Mutating a nanobody against a VOC family protein

The target is a VOC family protein.

Target sequence: MSDEIAYLKNFLQVRLVSDFDKARTYYQDILGFQVDGWGHTERGNNLGFILQQAVKSEDVRPNPKPDKPSEDEQTIGWDSYFYSNFDGVGQLYSEFKSKGAIIAYEPRISPMGNSQWKHFAVKDLDGYVMVFGGSQ

Starting nanobody (the binder), numbered sequentially like the target: QVQLQESGGGLVQAGGSLRLSCAASGSGFRINFMGWYRQAPGKEREFVAGIQRGGTTTYADSVKGRFTISRDNDTVYLQMNSLKPEDTAVYYCAAIVEDSSRGGRADLYWGQGTQVTVSS

Co-folded model of the target and the binder:
């Protein structure tokens, strides 16, 4: 039976970094991503990045973040959001912190409709903010 | 820029001890984290021990109770006691630093590695 309907397999965010070798080892050794020979940087269910060396380091521009955000603005400017299981969020935080990851904010629980979200964030070397969160 | 100088590796009998050190040098930086990783032949590099700027230490489960990380200024030490053949690896010093000239950015530096060999 041939497959006649197109489907997407993976999502890999192309991420412009100022120093490819330093970024690669940070994602691999600190954040636990697997890196292949083509720079694909993945963890879990085929989620991650393709890291690219910026031509100029000033071209590396994480999303702008509000300076003193109101409650509604606290999520603005997140660069990546990874969904995880609720109980696993604390385990990821402990792993990242123990390995020296740059912590943007520590784990907290936020209400979201009829559920609760546990989440924390790290930065990479270029200041990209990556959030890891899970609902219960 | 930051430069990391490792020392203290070598050959030791099982049950023995070694002390590794890693001195960081350079200008215009503040070290947020220093730590040790190791890589055995055919294996991925793995975390061993780390120390935060505030003094908090962390250890991989495989070395807890045998290894002690400590810091004196910009030099970090790893005291390795009760060494086992499975501790044989190249040990790398790592540092994560803020660059005072690049607000909101950081760097990760690695040493060149020092060989630790534990014979049975």
């Amino acid at each position: 039976m041939s497959d006649e309907i197109a489907y997407l397999k993976n999502f890999l965010q192309v991420r412009l970094v100022s120093d490819f070798d330093k970024a690669r080892t940070y994602y691999q050794d600190i954040l636990g991503f697997q890196v292949d020979g083509w720079g694909h940087t993945e963890r879990g269910n085929n989620l991650g990045f393709i890291l690219q060396q910026a031509v100029k380091s000033e071209d590396v521009r994480p999303n702008p973040k509000p300076d003193k955000p109101s409650e509604d603005e606290q999520t603005i400017g997140w660069d990546s959001y990874f969904y995880s299981n609720f109980d696993g969020v604390g385990q990821l935080y402990s792993e990242f912190k123990s390995k020296g990851a740059i912590i943007a904010y520590e784990p907290r629980i936020s209400p979201m409709g009829n559920s609760q979200w546990k989440h924390f964030a790290v930065k990479d070397l270029d200041g990209y903010v990556m959030v890891f969160g899970g609902s219960q | 820029q930051v430069q990391l100088q490792e020392s203290g590796g070598g050959l030791v009998q099982a049950g023995g001890s070694l002390r590794l050190s890693c001195a960081a040098s350079g200008s215009g930086f503040r070290i947020n984290f220093m730590g040790w990783y190791r890589q055995a032949p055919g294996k991925e590099r793995e975390f061993v021990a780390g120390i935060q700027r505030g003094g908090t230490t962390t250890y991989a489960d495989s070395v807890k109770g045998r290894f002690t990380i400590s810091r004196d200024n910009d030099t970090v030490y790893l005291q390795m006691n009760s060494l086992k053949p499975e501790d044989t690896a190249v040990y790398y010093c790592a540092a994560i630093v803020e660059d005072s000239s690049r607000g909101g950015r950081a760097d990760l530096y690695w040493g060149q590695g020092t060989q630790v060999t534990v014979s049975s």

All structures and effects described here come from computation, and none has been checked by experiment.

1. What does Ile96→Gln, in the binder's CDR3, do to the starting design? Prediction: it strongly destabilizes the complex. Ile96 rests against the target's Gly100 and Ile102, whereas the mutant has no reliably placed binding mode. Glutamine probably suits this nonpolar spot poorly, since burying its amide costs hydrogen bonds to water. The starting design remains the incumbent, the best design so far.

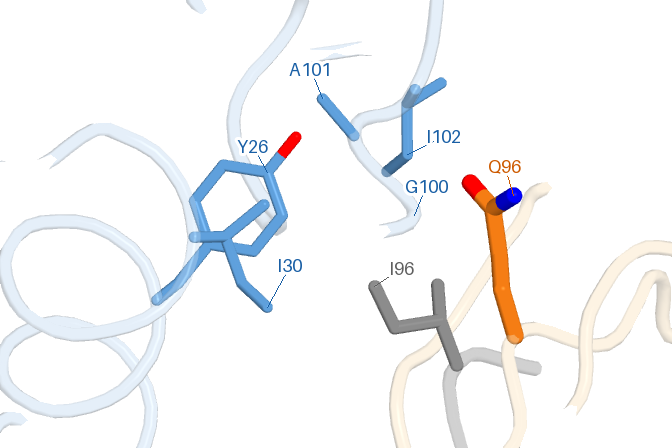
Ile96→Gln near target Tyr26, Ile30, Gly100 and Ile102, with the old side chain gray, the new one orange and target residues blue. Here and below, any dashes link polar atoms that lie close in one sampled model; the text follows the consensus of the predictions, so the two can differ.

2. How does the binder respond to Phe33→Leu in CDR1 together with Gly104→Ser in CDR3? Prediction: the modelled interaction gets much weaker. In the incumbent, Phe33 lies against the target's Lys99 and Gly100, and Gly104 just grazes target Gly127. The mutant cannot be positioned with confidence. Leucine lacks a flat ring to cover that surface, and serine narrows the shapes the loop can adopt, so either could be responsible. Neither is kept.

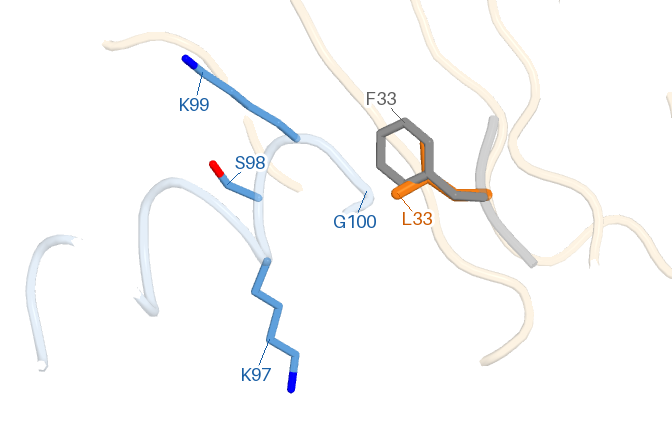
Phe33→Leu, overlaid on the incumbent's pose, beside target Lys97, Ser98, Lys99 and Gly100.

3. What follows from reversing a CDR3 charge with Arg105→Glu? Prediction: the complex is destabilized. The arginine lies along the target's Asp126, forms a salt bridge with it and hydrogen-bonds to the backbone of target Val60. Glutamate merely brushes target Leu125, although the binder's Ala106 picks up contact with target Ile102. Placing a negative charge near Asp126 is a likely cause of the decline. Arg105 stays.

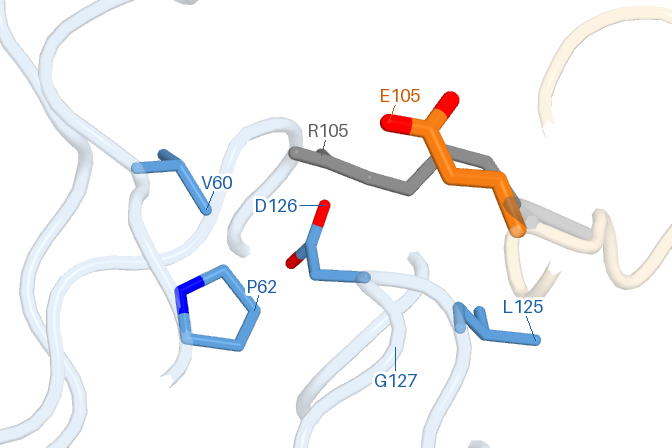
Arg105→Glu with target Val60, Pro62, Leu125 and Asp126.

4. How does Gly103→Pro, also in the binder's CDR3, fare? Prediction: it stabilizes the complex. Neither residue touches the target consistently, so contacts do not explain the gain. Proline restricts the backbone far more than glycine does, and it may hold the loop near the shape needed for binding. This mutant becomes the incumbent.

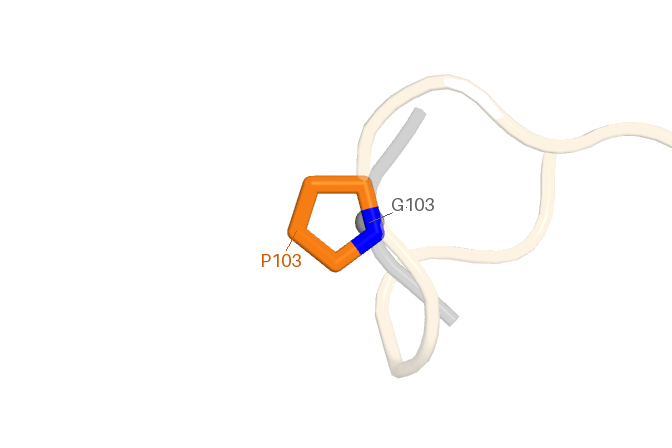
Gly103→Pro, with no target residue near enough to be drawn.

5. What happens when CDR3 takes both Arg102→Lys and Leu108→Asp? Prediction: the pair sharply destabilizes the complex. Binder Arg102 has only a glancing contact with target Ser18, but Leu108 nestles against the target's Thr25, Tyr26 and Leu125. No dependable pose emerges for the mutant. A charged aspartate in that largely nonpolar patch is the likelier culprit, though the two mutations are not separated here. Both are dropped.

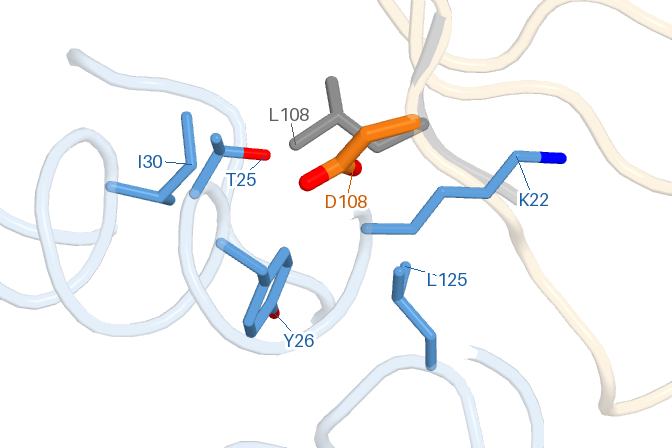
Leu108→Asp, superimposed on the incumbent's pose, among target Lys22, Thr25, Tyr26, Ile30 and Leu125.

6. What is the effect of Arg105→Tyr in the binder's CDR3? Prediction: the modelled interaction gets weaker. In the current incumbent, arginine meets the target's Asp126 through a salt bridge, a hydrogen bond to its backbone and close packing. Tyrosine retains only the packing. Its rigid ring may be an awkward neighbour for a carboxylate, bringing bulk with no compensating charge. The incumbent keeps its arginine.

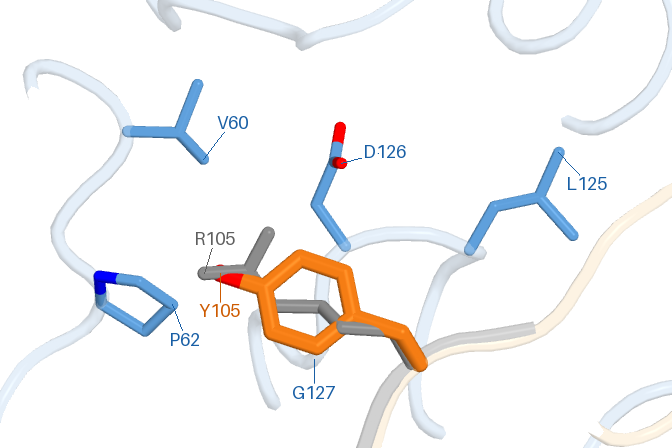
Arg105→Tyr with target Val60, Pro62, Leu125 and Asp126.

7. What do Asn32→Tyr in CDR1 and Thr58→Ser in CDR2 do together? Prediction: they stabilize the complex. Asn32 has no lasting contact with the target, while Tyr32 leans on target Ile102 and hydrogen-bonds to the backbone of target Ala101 and Ile103. Ser58, like the threonine it replaces, sits against target Ser98 and hydrogen-bonds to its backbone. The new contacts point to tyrosine, whose ring and hydroxyl suit a loop offering both nonpolar surface and free backbone groups, but neither mutation is tested alone. Both enter the incumbent.

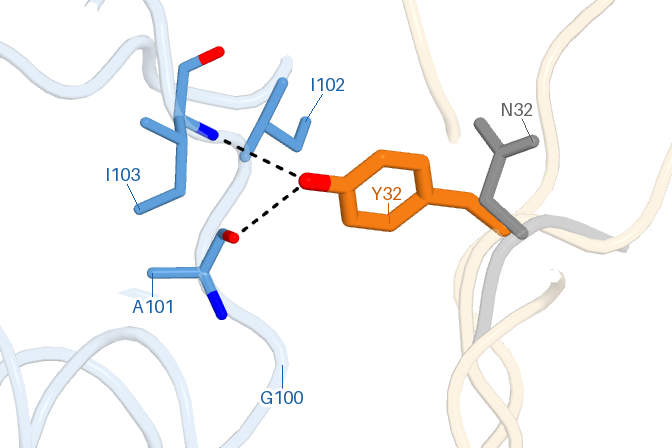
Asn32→Tyr beside target Gly100, Ala101, Ile102 and Ile103.

8. How does the CDR3 pair Ala106→Met and Leu108→Asp compare with the new incumbent? Prediction: the modelled interaction is far weaker. Ala106 makes a backbone-to-backbone hydrogen bond with target Leu125, and Leu108 covers the patch formed by target Thr25, Tyr26 and Leu125. The mutant's placement is too uncertain to show new contacts. Methionine could in principle keep the backbone bond, so suspicion again falls on the aspartate, without proof. The pair is discarded.

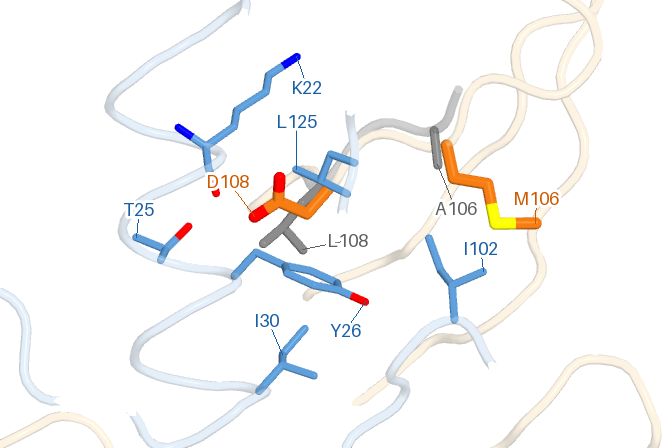
Ala106→Met and Leu108→Asp, laid over the incumbent's pose, with target Thr25, Tyr26, Ile102 and Leu125.

9. What comes of combining Phe33→Glu in CDR1 with Leu108→Asp in CDR3? Prediction: the complex is severely destabilized. Phe33 normally covers target Lys99 and Gly100, Leu108 covers target Thr25, Tyr26 and Leu125, and the mutant finds no convincing pose. Both mutations put a carboxylate where a hydrophobic side chain was packed. Any attraction between glutamate and Lys99 appears insufficient to rescue the pair, and the incumbent stands.

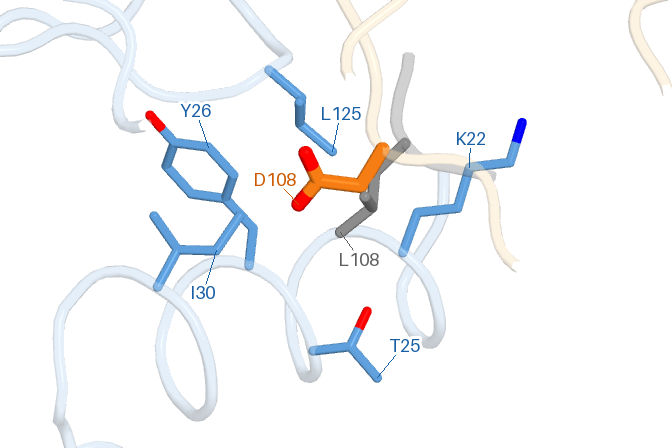
Leu108→Asp, placed on the incumbent's pose, near target Lys22, Thr25, Tyr26, Ile30 and Leu125.

10. What about the neighbouring CDR1 mutations Tyr32→Lys and Phe33→Leu? Prediction: together they greatly weaken the modelled interaction. The incumbent's two rings span the target from Lys99 to Ile103, with Tyr32 also bonding to the backbone. Without them, the binder's position is unresolved. A flexible lysine and a branched leucine probably cover this stretch less well, though the blame cannot be divided. Both rings are retained.

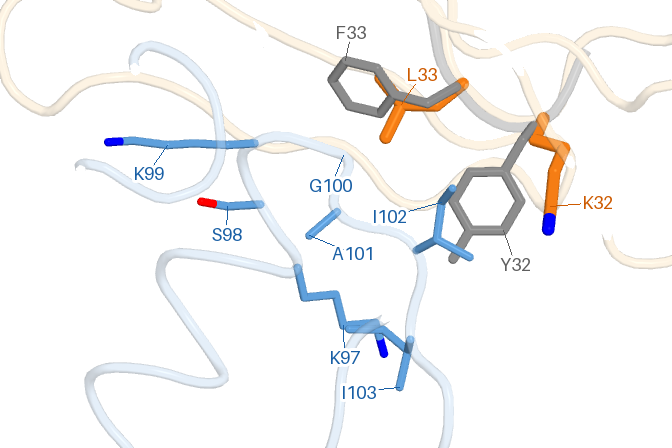
Tyr32→Lys and Phe33→Leu, overlaid on the incumbent's pose, along target Lys97 to Ile103.

11. What does lengthening a CDR3 side chain with Asp107→Glu do? Prediction: it destabilizes the complex by a wide margin. Aspartate and glutamate both form a salt bridge with the target's Lys22, so the contacts leave this result unexplained. The extra methylene might strain the local geometry. Preserving a charge pair evidently does not guarantee a harmless mutation, and Asp107 stays.

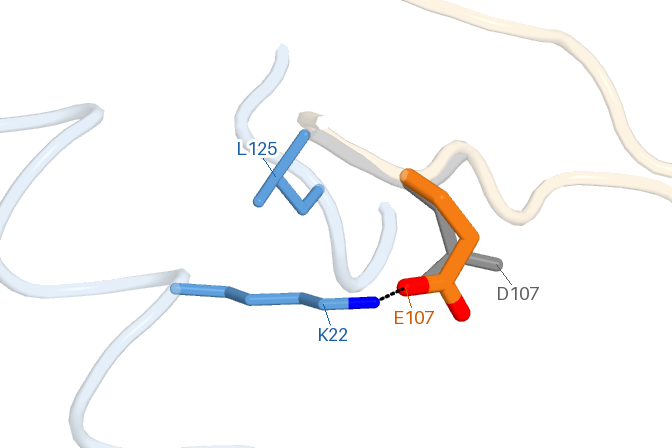
Asp107→Glu with target Lys22 and Leu125.

12. How does the single CDR1 mutation Phe33→His fare? Prediction: the modelled interaction weakens. Histidine still lies against target Lys99 and Gly100 and adds a hydrogen bond to the backbone of target Ser98. Meanwhile, the binder's Ser58 loses its own bond to that backbone. One hydrogen bond is thus traded for another, and the smaller, more polar ring probably packs less favorably. Phenylalanine is kept.

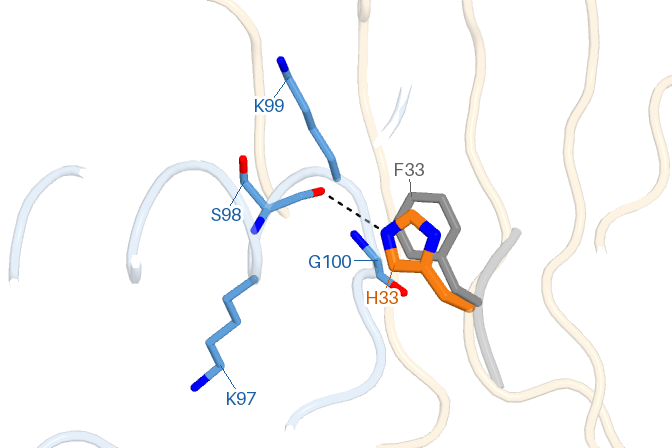
Phe33→His beside target Lys97, Ser98, Lys99 and Gly100.

13. What happens with Arg105→Ser in the binder's CDR3? Prediction: the stability of the complex is essentially unchanged. Arginine's salt bridge to target Asp126 disappears, as do its hydrogen bonds to the backbone of target Val60 and Asp126. Serine only skims target Leu125 and Asp126. Arginine's contacts may barely repay the cost of immobilizing and desolvating it. If so, glutamate and tyrosine probably suffered from the charge or bulk they introduced, more than from the missing salt bridge. With no clear gain, the incumbent keeps Arg105.

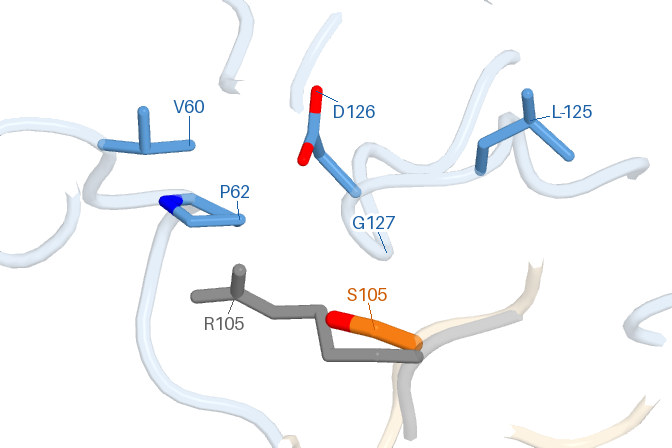
Arg105→Ser with target Val60, Pro62, Leu125 and Asp126.

14. What is the effect of Ala106→Pro in CDR3? Prediction: a large destabilization of the complex. Ala106 hydrogen-bonds through its backbone to that of target Leu125, and the mutant has no trustworthy pose. Proline lacks a backbone NH and constrains the chain, either of which could disrupt this pairing. Its benefit at binder position 103, away from the target, does not transfer here. The mutation is rejected.

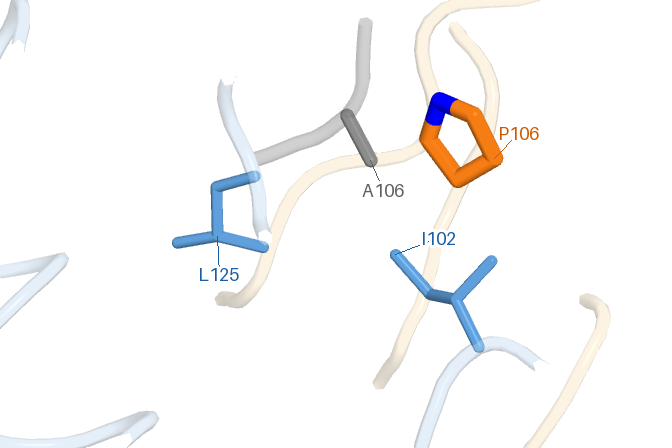
Ala106→Pro near target Ile102 and Leu125.

15. How does the binder respond to Ser58→Leu in CDR2? Prediction: the modelled interaction becomes much weaker. Ser58 fits against target Ser98, at the end of a helix, and hydrogen-bonds to its backbone. With leucine, no binding mode is well defined. Serine and threonine both offer a hydroxyl on a short side chain, whereas leucine has none and may crowd the site. Ser58 remains.

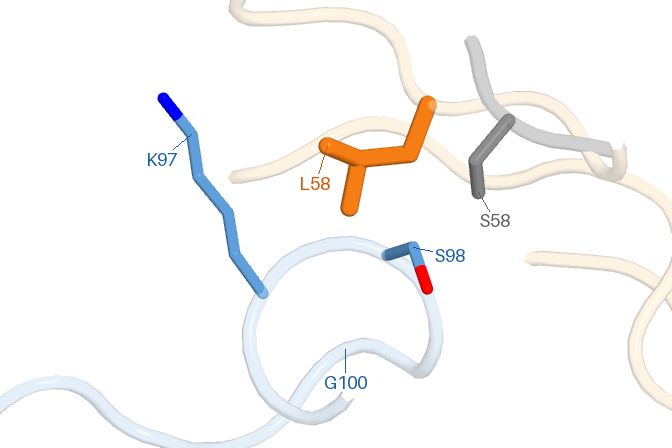
Ser58→Leu, superimposed on the incumbent's pose, with target Lys97, Ser98 and Gly100.

16. What does Ala106→Tyr do in CDR3? Prediction: it stabilizes the complex. The backbone hydrogen bond with target Leu125 survives, and the new ring settles against target Ile102 and Leu125. It seems to cover hydrophobic surface that alanine leaves open, outweighing the loss of binder Tyr32's hydrogen bond to target Ala101. This mutant takes over as the incumbent.

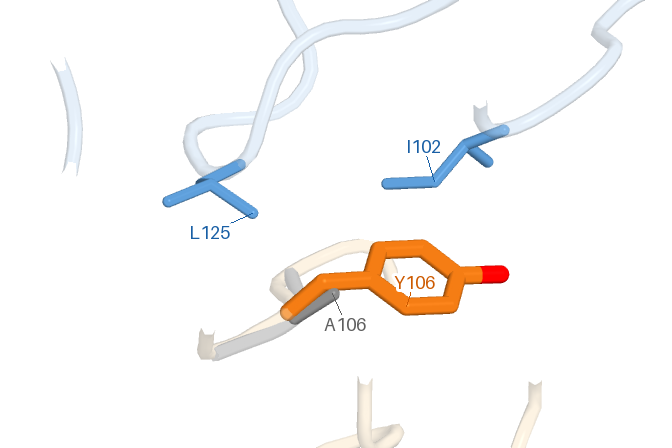
Ala106→Tyr near target Ile102 and Leu125.

17. How does Tyr32→Glu in CDR1 compare with that design? Prediction: the complex is less stable. Tyr32 rests on target Ile102 and hydrogen-bonds to the backbone of target Ile103, while glutamate makes no persistent contact. A carboxylate probably prefers water to the isoleucine surface. This single mutation supports the idea that tyrosine contributed to the gain in mutant 7, and Tyr32 is kept.

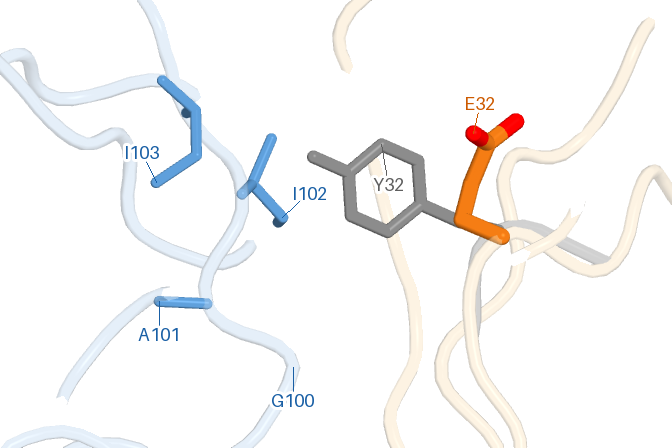
Tyr32→Glu beside target Gly100, Ala101, Ile102 and Ile103.

18. What follows from Leu108→Glu in CDR3? Prediction: the modelled interaction weakens drastically. Leucine sits among the target's Thr25, Tyr26, Ile30 and Leu125. Glutamate keeps contact with Leu125, reaches target Lys22 and hydrogen-bonds to Thr25, but leaves Tyr26 and Ile30. Elsewhere in the binder, Trp110 loses its hydrogen bond to Thr25, and Tyr32 regains its bond to target Ala101. The new polar contacts apparently cannot replace hydrophobic packing, which fits the poor showing of every mutant containing Asp108. Leu108 stays.

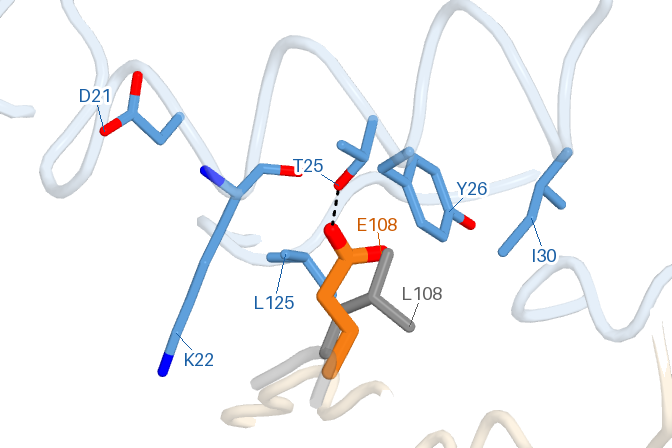
Leu108→Glu among target Lys22, Thr25, Tyr26, Ile30 and Leu125.

The best design overall is mutant 16, which carries Asn32→Tyr, Thr58→Ser, Gly103→Pro and Ala106→Tyr. It is predicted to form a far more stable complex than the starting nanobody, with a confidently modelled interface.

Final sequence: QVQLQESGGGLVQAGGSLRLSCAASGSGFRIYFMGWYRQAPGKEREFVAGIQRGGTTSYADSVKGRFTISRDNDTVYLQMNSLKPEDTAVYYCAAIVEDSSRPGRYDLYWGQGTQVTVSS

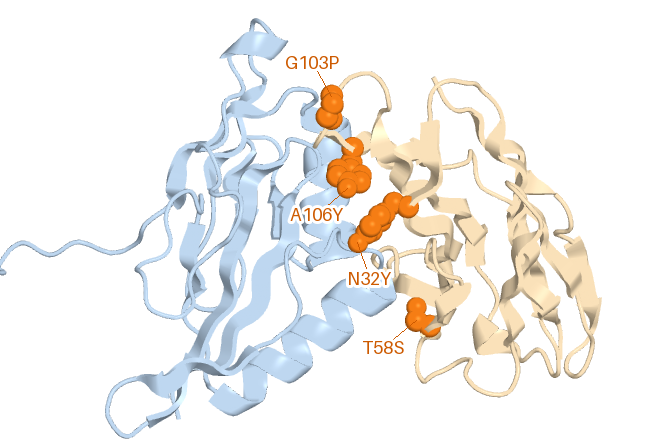
The whole final complex, with the target pale blue, the binder pale orange and side chains that differ from the start as orange spheres.

What does this target want from a binder? The predictions favor hydrophobic cover for its Tyr26, Ile30, Ile102 and Leu125, supplied by the binder's Ile96, Leu108 and Tyr106, with the backbone at 106 free to hydrogen-bond to Leu125. They also favor Tyr32 and Phe33 as aromatic partners for the target's Lys99 to Ile103 stretch, a small hydroxyl side chain at binder position 58 for target Ser98, and aspartate at 107 for target Lys22. Proline is favored at binder position 103, while 105 accepts arginine or serine about equally.

The binder's framework also contributes in the model: Tyr37, Arg45 and Trp110 meet the target helix bearing Thr25 and Asp29, and Phe47 lies on target Ser98 and Lys99. In CDR2, Gln52 bonds to the backbone of target Lys97. None of these binder residues is mutated, so their importance is untested.

The predictions argue against polar or charged replacements at binder positions 33, 96 and 108, glutamate at 32, 105 or 107, tyrosine at 105, leucine at 58 and proline at 106.